Designing a minibinder for a putative zinc-dependent protease

This site mixes greasy and acidic chemistry: methionines and other hydrophobic side chains lie among aspartates and glutamates. A binder has to cover the nonpolar surface without stranding carboxylates away from water or crowding them with its own negative charges. The target is an alphaproteobacterial putative Zn-dependent protease with an MMP-like domain, and the sequence may represent only one domain.

Target sequence: MPDADTLAQYRDLVKDTTIDSNTLLSTDYFNHFNEVIMLLSMLGDMPEMLDDIRAWQPKTYKQHFEGSGLGFASLAIDAYDHVPPEFREPFDRVVAELEATIAEAVVALEAESESPEMLGFLASDYWQRLQKLVDRGSAIVHGATEQATLDQDAIDALF

Starting binder, 63 residues: MSREAIELYKEFLRAGSENADEYIRRFEELAGVEFTEEEKEIARKNPVAGFLIMREKVKRASR

This is the structural model for those sequences.
Amino acid sequence: MPDADTLAQYRDLVKDTTIDSNTLLSTDYFNHFNEVIMLLSMLGDMPEMLDDIRAWQPKTYKQHFEGSGLGFASLAIDAYDHVPPEFREPFDRVVAELEATIAEAVVALEAESESPEMLGFLASDYWQRLQKLVDRGSAIVHGATEQATLDQDAIDALF
Amino acid sequence: MSREAIELYKEFLRAGSENADEYIRRFEELAGVEFTEEEKEIARKNPVAGFLIMREKVKRASR
């Protein structure tokens, strides 16, 4: 557990960046998932994007920022070790769901790779599912708790 | 959408939100389209929404 002085120091250092001063997480991490969503949105019109989707690989939070052009990338990497558990744990669970959903999508799309109509249909379903997960992850980055996130998902499932 | 535009958008996602204005300008030049200030603000905050705006503008410009 990071001590209170270290946590307060990082919360001050991240001002003026996209790193949230409460959670110490940044939504910029979701951009490598946004890449898959973008590719899926093209798949109905450009089936060759399946090659790009197949080639996509998950990155850890630190790996993403190591490869980014962000001026605050090293701060994001360092701050990640100090993210309070109440935000870190639901964040990690959403990331695991994103990765699992993409893996599922690749298998399903491969099975229908010879049918452009089915590719478009499956791609639409998967990118909507991924978008909801990114939205949930973004809410966690901005301080939503897992309980509030689960309550919203339960409400959405009823409608 | 050209492969070149798709690769530029992937580069934008890696570069991150603080670089958005540079990449929006490069998209405008590559595709021969123009974002409004409202559309630029959407693209800064939501890269997928920004991509969809660009794709729609390219479709309309090619008609």
């Amino acid at each position: 557990m990071p001590d209170a002085d270290t946590l307060a120091q990082y919360r001050d250092l991240v001002k003026d960046t996209t790193i949230d001063s409460n959670t110490l997480l940044s939504t910029d991490y979701f951009n490598h998932f946004n890449e898959v969503i973008m590719l899926l949105s093209m798949l109905g019109d450009m089936p060759e994007m399946l090659d790009d989707i197949r080639a996509w690989q998950p990155k850890t939070y630190k790996q993403h920022f190591e490869g980014s052009g962000l001026g605050f990338a090293s701060l994001a990497i360092d701050a990640y070790d100090h993210v309070p558990p109440e935000f870190r744990e639901p964040f990690d669970r959403v990331v695991a769901e994103l990765e699992a959903t993409i893996a599922e999508a690749v298998v399903a799309l491969e099975a229908e790779s010879e049918s452009p109509e089915m590719l478009g249909f499956l791609a639409s379903d998967y990118w909507q599912r991924l978008q909801k997960l990114v939205d949930r992850g973004s809410a966690i980055v901005h301080g939503a708790t897992e309980q509030a996130t689960l309550d919203q998902d339960a409400i959405d499932a009823l409608f | 959408m050209s492969r070149e535009a798709i690769e530029l958008y992937k580069e934008f996602l890696r570069a991150g939100s603080e670089n958005a204005d540079e990449y929006i300008r490069r998209f405008e030049e590559l595709a021969g389209v123009e974002f409004t200030e409202e559309e630029k603000e959407i693209a800064r905050k939501n890269p997928v929404a920004g991509f969809l705006i660009m794709r729609e503008k390219v479709k309309r410009a090619s008609r």

The starting design faces the target with helix 1, the loop after it, and helix 4. Each candidate carries substitutions in the best binder so far, the incumbent, and is compared with it. All structures and binding effects here come from computation, not from measurement.

Candidate 1. R3N/A15Y/E18V decreases predicted affinity. In helix 1, N3 gives up the arginine's salt bridge to target D52 and only grazes target M46, while Y15 gains packing against target S68. In the loop, V18 still touches target L70 but loses the glutamate's contact with target F72 and its hydrogen bond to the target G71 backbone. The lost polar contacts probably outweigh the new packing.

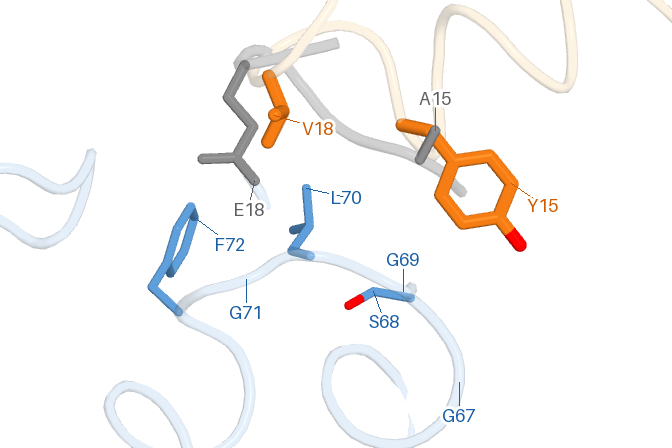
E18V and A15Y beside target S68, L70, G71 and F72, with old side chains in gray, new ones in orange and target residues in blue. Each close-up shows one of several predicted models, with close polar atoms joined by dashes; a bond that most other predictions lack is treated as absent in the text.

Candidate 2. With I6V/F12I/A15S, predicted affinity also falls. I6 in helix 1 lies against target M46 and M49, whereas the shorter valine meets target M42 and M49. Position 12 has no steady target contact either way, and position 15 stays marginal. Valine may fill the methionine patch less well, or losing F12 may loosen the binder's own packing.

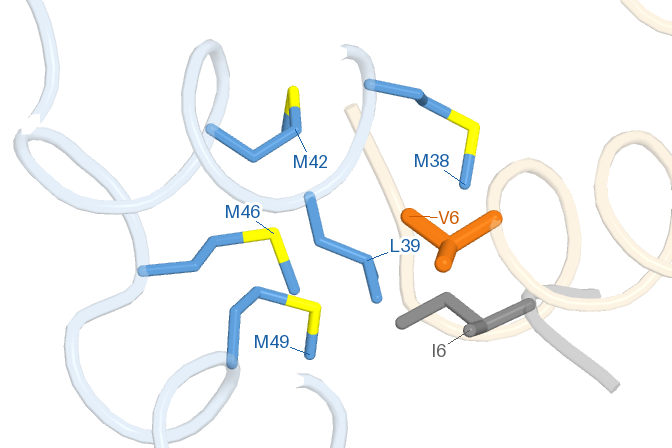
I6V among target M38, M42, M46 and M49.

Candidate 3. N46R increases predicted affinity. The asparagine, in the loop before helix 4, has no lasting contact with the target, but arginine forms a salt bridge with target D135. Its length and positive charge appear to bring another carboxylate within reach. This design becomes the incumbent.

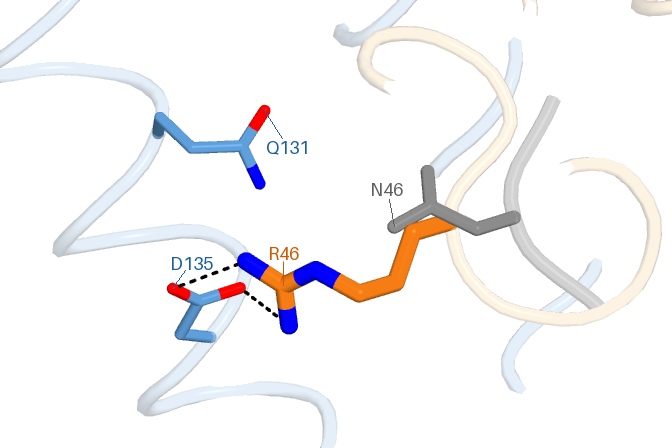
N46R with target Q131 and D135.

Candidate 4. R3H/R14Y/S17N leaves predicted affinity about the same, so the incumbent stays. H3 trades the salt bridge to target D52 for packing on target M46 and E48 and a hydrogen bond to the latter. Y14 replaces a salt bridge to target E35 with a hydrogen bond, and packs on target H32, E35 and H64. In the loop, N17 loses the serine's hydrogen bonds to target D28. Gains and losses may cancel.

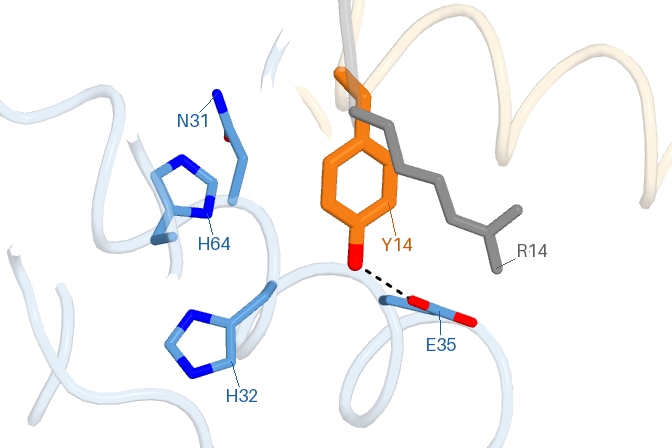
R14Y near target H32, E35 and H64.

Candidate 5. A31N makes no appreciable difference to predicted affinity. Neither side chain at this helix 2 position engages the target, and the loss of binder M1's contact with target M42 has no evident cost. The substitution is not kept.

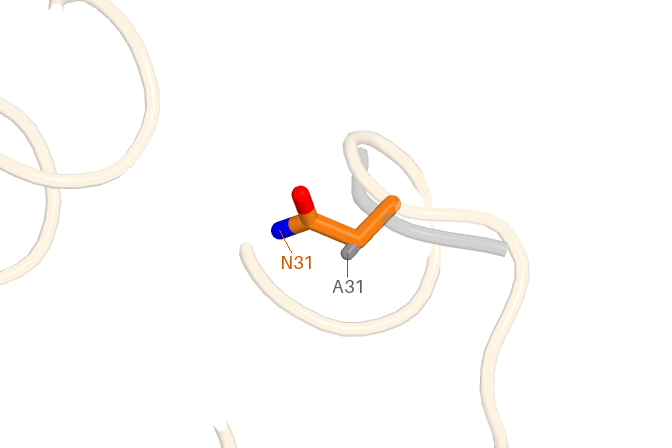
A31N, with no target residue close enough to draw.

Candidate 6. For E18S/R46N/R55M, predicted affinity decreases sharply. S18 barely reaches target L70 and drops the hydrogen bond to target G71. N46 undoes the salt bridge to target D135. In helix 4, M55 lacks the arginine's hydrogen bond to the target S41 backbone and only brushes target M42. Reversing the gain from candidate 3 probably explains part of the drop, and the other substitutions may add to it.

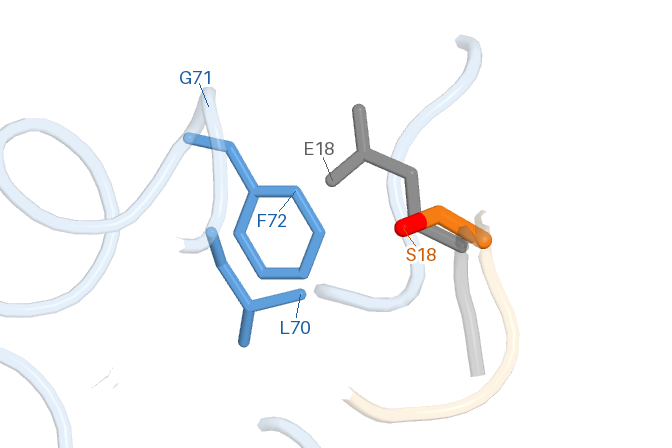
E18S beside target L70, G71 and F72.

Candidate 7. Predicted affinity increases with Y9F/A31N/E41D. F9 in helix 1 packs on target M38 as the tyrosine did, and binder I6 now touches that methionine too. Binder N31 and D41, in helices 2 and 3, stay clear of the target. Removing a hydroxyl may suit the nonpolar contact, but although A31N was neutral alone, nothing separates Y9F from E41D. All three are carried forward.

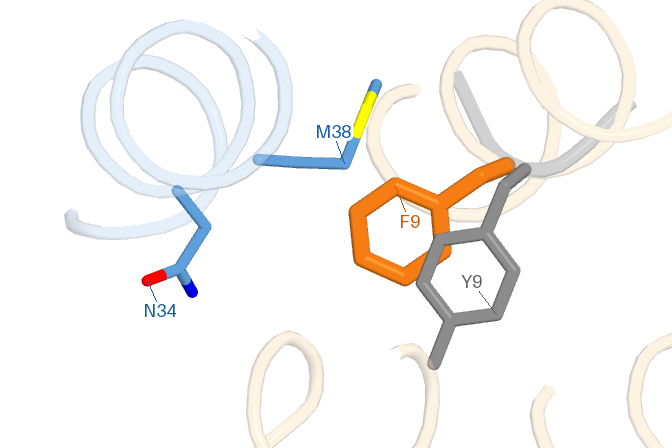
Y9F with target N34 and M38.

Candidate 8. E7V/K10N/L52M produces a large decrease in predicted affinity. V7 removes a negative charge from beside target D52, which should help. However, N10 loses the lysine's salt bridge to that aspartate and most of its packing on target E35. In helix 4, M52 leaves the leucine's partner, target W127, for target S41. The changes at binder positions 10 and 52 are the likelier causes.

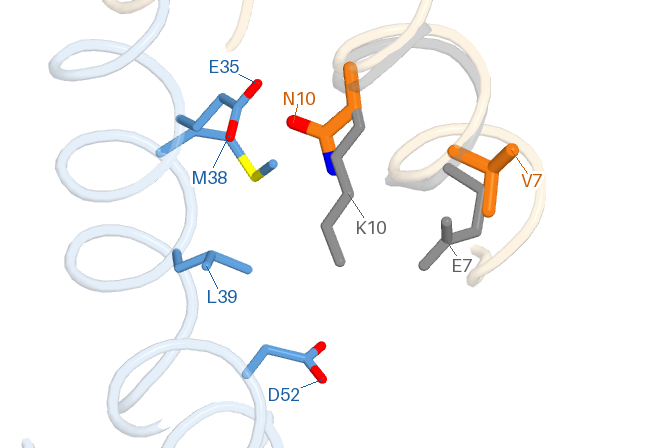
K10N and E7V near target E35, M38, L39 and D52.

Candidate 9. R3T/K10E/S17D lowers predicted affinity. T3 has no steady contact, so both the arginine's packing on target M49 and its salt bridge to target D52 disappear. E10 also abandons that aspartate and puts a carboxylate near target E35. D17 keeps a backbone hydrogen bond to target D28 and gains a hydrogen bond to target N31, but sets its charge beside the aspartate. Repulsion and lost salt bridges plausibly act together.

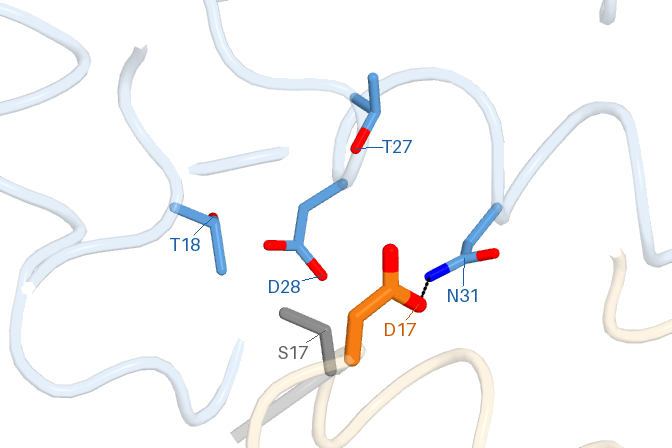
S17D with target T18, T27, D28 and N31.

Candidate 10. Predicted affinity is essentially unchanged by N19K, which is not adopted. This loop position has no steady target contact before or after. Extra positive charge seems to offer little without a partner in reach.

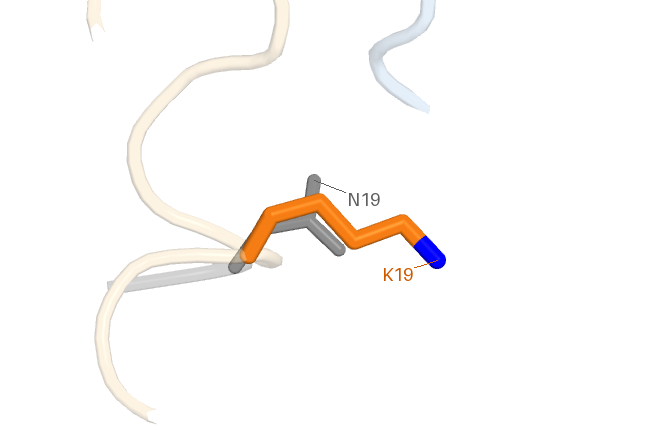
N19K, with no target residue near enough to show.

Candidate 11. L52P alone causes a steep fall in predicted affinity. Proline loses the leucine's packing on target W127, and the salt bridge from binder R46 to target D135 goes too. A new bridge from binder R55 to target D45 does not compensate. Proline lacks a backbone NH and may distort helix 4, so the cost could extend beyond the missing leucine.

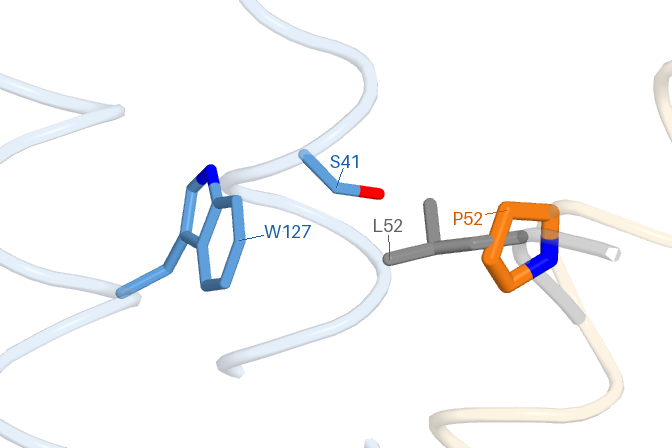
L52P beside target S41 and W127.

Candidate 12. R25K holds predicted affinity roughly level. It exchanges one positive side chain for another in helix 2, and neither engages the target. The incumbent is retained.

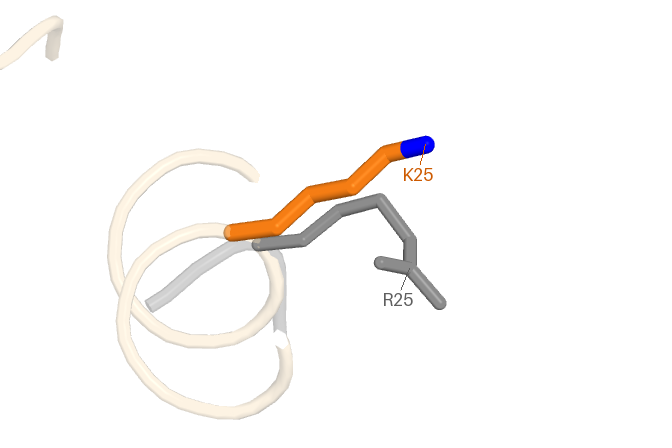
R25K, with no target residue within drawing range.

Candidate 13. With R3L/P47L/F51I, predicted affinity decreases greatly. In the incumbent, R3 meets target M49 and D52, P47 at the start of helix 4 grazes target N31 and N34, and F51 covers target M38 and M42. The altered binder cannot be placed on the target with confidence, so its contacts cannot explain the result or single out a substitution.

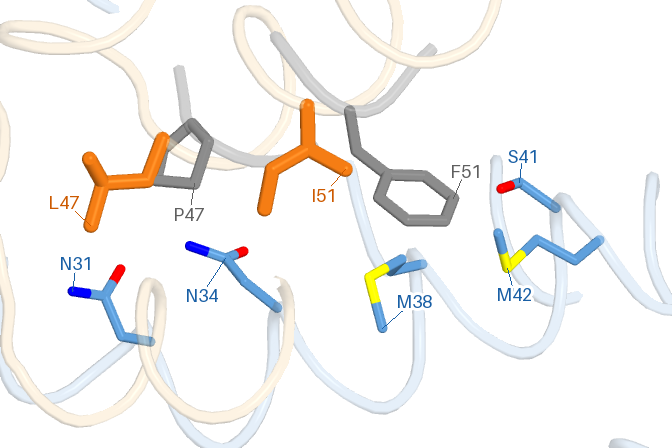
F51I and P47L with target N31, N34, M38, S41 and M42.

Candidate 14. I6L/L13I/R55K brings a large drop in predicted affinity. L6 retains target M38, M46 and M49. I13, also in helix 1, keeps the leucine's contacts with target N31, N34 and E35 and adds target M38. K55 still packs on target M42 but, like methionine earlier, loses the hydrogen bond to the target S41 backbone. These modest changes hardly explain so large a drop, though the missing bond and altered side-chain branching may contribute.

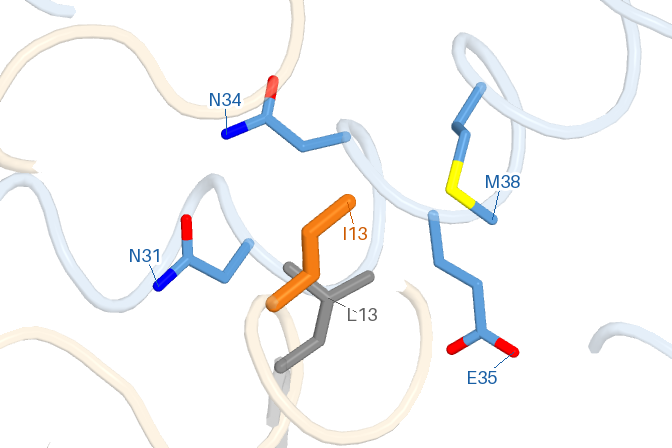
L13I among target N31, N34, E35 and M38.

Candidate 15. Predicted affinity falls heavily for F9M/R14D/L52Q. M9 still meets target M38, but D14 places a negative charge near target E35. Q52 exchanges packing on target W127 for a hydrogen bond to target S41. Every replacement of binder L52 has lost the tryptophan contact and fared much worse, which suggests that it matters, although repulsion from D14 could also contribute here.

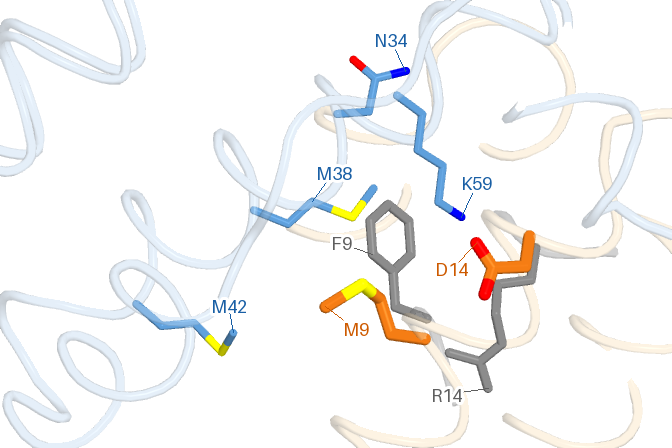
R14D and F9M, with target N34, M38, M42 and K59.

Candidate 16. R25K/F27L/A61R raises predicted affinity. Positions 25 and 27 in helix 2 and 61 in helix 4 have no steady target contact before or after. Elsewhere, binder I6 gains target M42, binder R14 bridges to target E35, and binder S17 hydrogen-bonds to target T18. The effect is presumably indirect, perhaps through the binder's fold. R25K was neutral alone, and the other two are not tested separately. All three enter the incumbent.

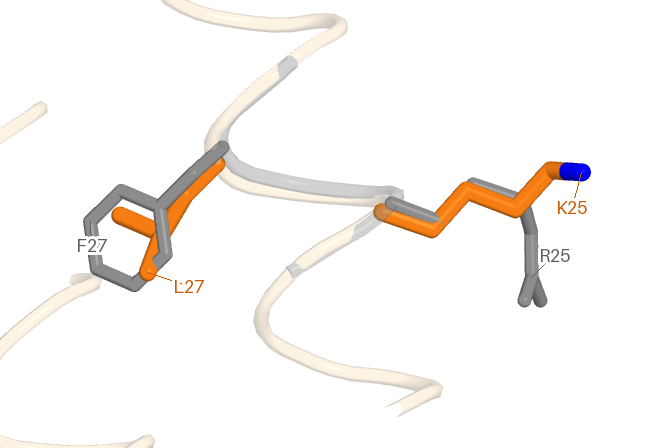
R25K and F27L, with no target residue close enough to appear.

Candidate 17. F51I by itself decreases predicted affinity substantially. The helix 4 phenylalanine spans target M38 and M42, while isoleucine reaches only the first. Binder F9 picks up target M42, but this does not make up the loss. A broad aromatic face seems to suit these flexible, sulfur-containing side chains better than a smaller branched group.

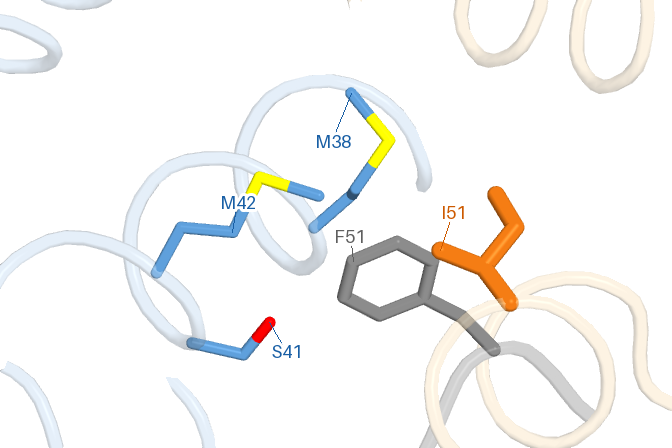
F51I with target M38, S41 and M42.

Candidate 18. V48A has little effect on predicted affinity. Alanine in helix 4 keeps the valine's packing on target N34 and I37, so a methyl group appears sufficient here. The incumbent keeps its valine.

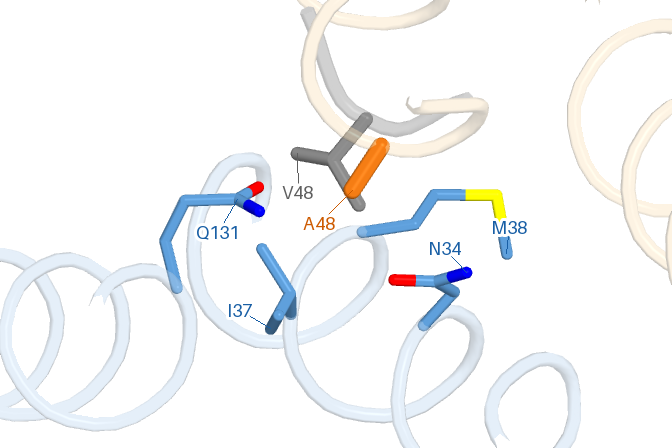
V48A near target N34, I37, M38 and Q131.

The best design overall is candidate 16, carrying Y9F/R25K/F27L/A31N/E41D/N46R/A61R. Its predicted affinity is far higher than that of the starting binder, and its interface is modelled with confidence.

Final binder: MSREAIELFKEFLRAGSENADEYIKRLEELNGVEFTEEEKDIARKRPVAGFLIMREKVKRRSR

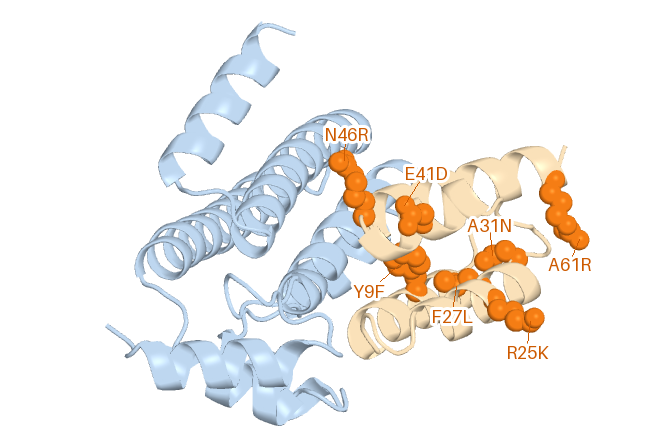
The final complex, with the target in pale blue, the binder in pale orange and side chains that differ from the start as orange spheres.

The predictions favor a hydrophobic center in which binder I6, F9 and F51 cover the patch formed by target M38, M42, M46 and M49, while binder L52 rests on target W127. Single substitutions support an aromatic ring over isoleucine at position 51 and leucine over proline at 52. Binder L13 lies against target N31, N34 and E35, and position 48 accepts either valine or alanine.

Around this center, the predictions favor long positive side chains that reach target carboxylates. The clearest case is binder R46 with target D135. Binder R3 and K10 pair with target D52, and binder R14 with target E35. Binder S17 hydrogen-bonds to target T18 and D28, while binder E18 and R55 bond to the target backbone at G71 and S41. Evidence for these other polar contacts comes from combined substitutions, and H3, Y14 and N17 are tolerated together.

The changes to avoid, by these predictions, are shrinking the central aromatic ring, putting proline within helix 4, giving up the tryptophan contact or the bonds to the target backbone, and adding acidic side chains beside target D28 or E35.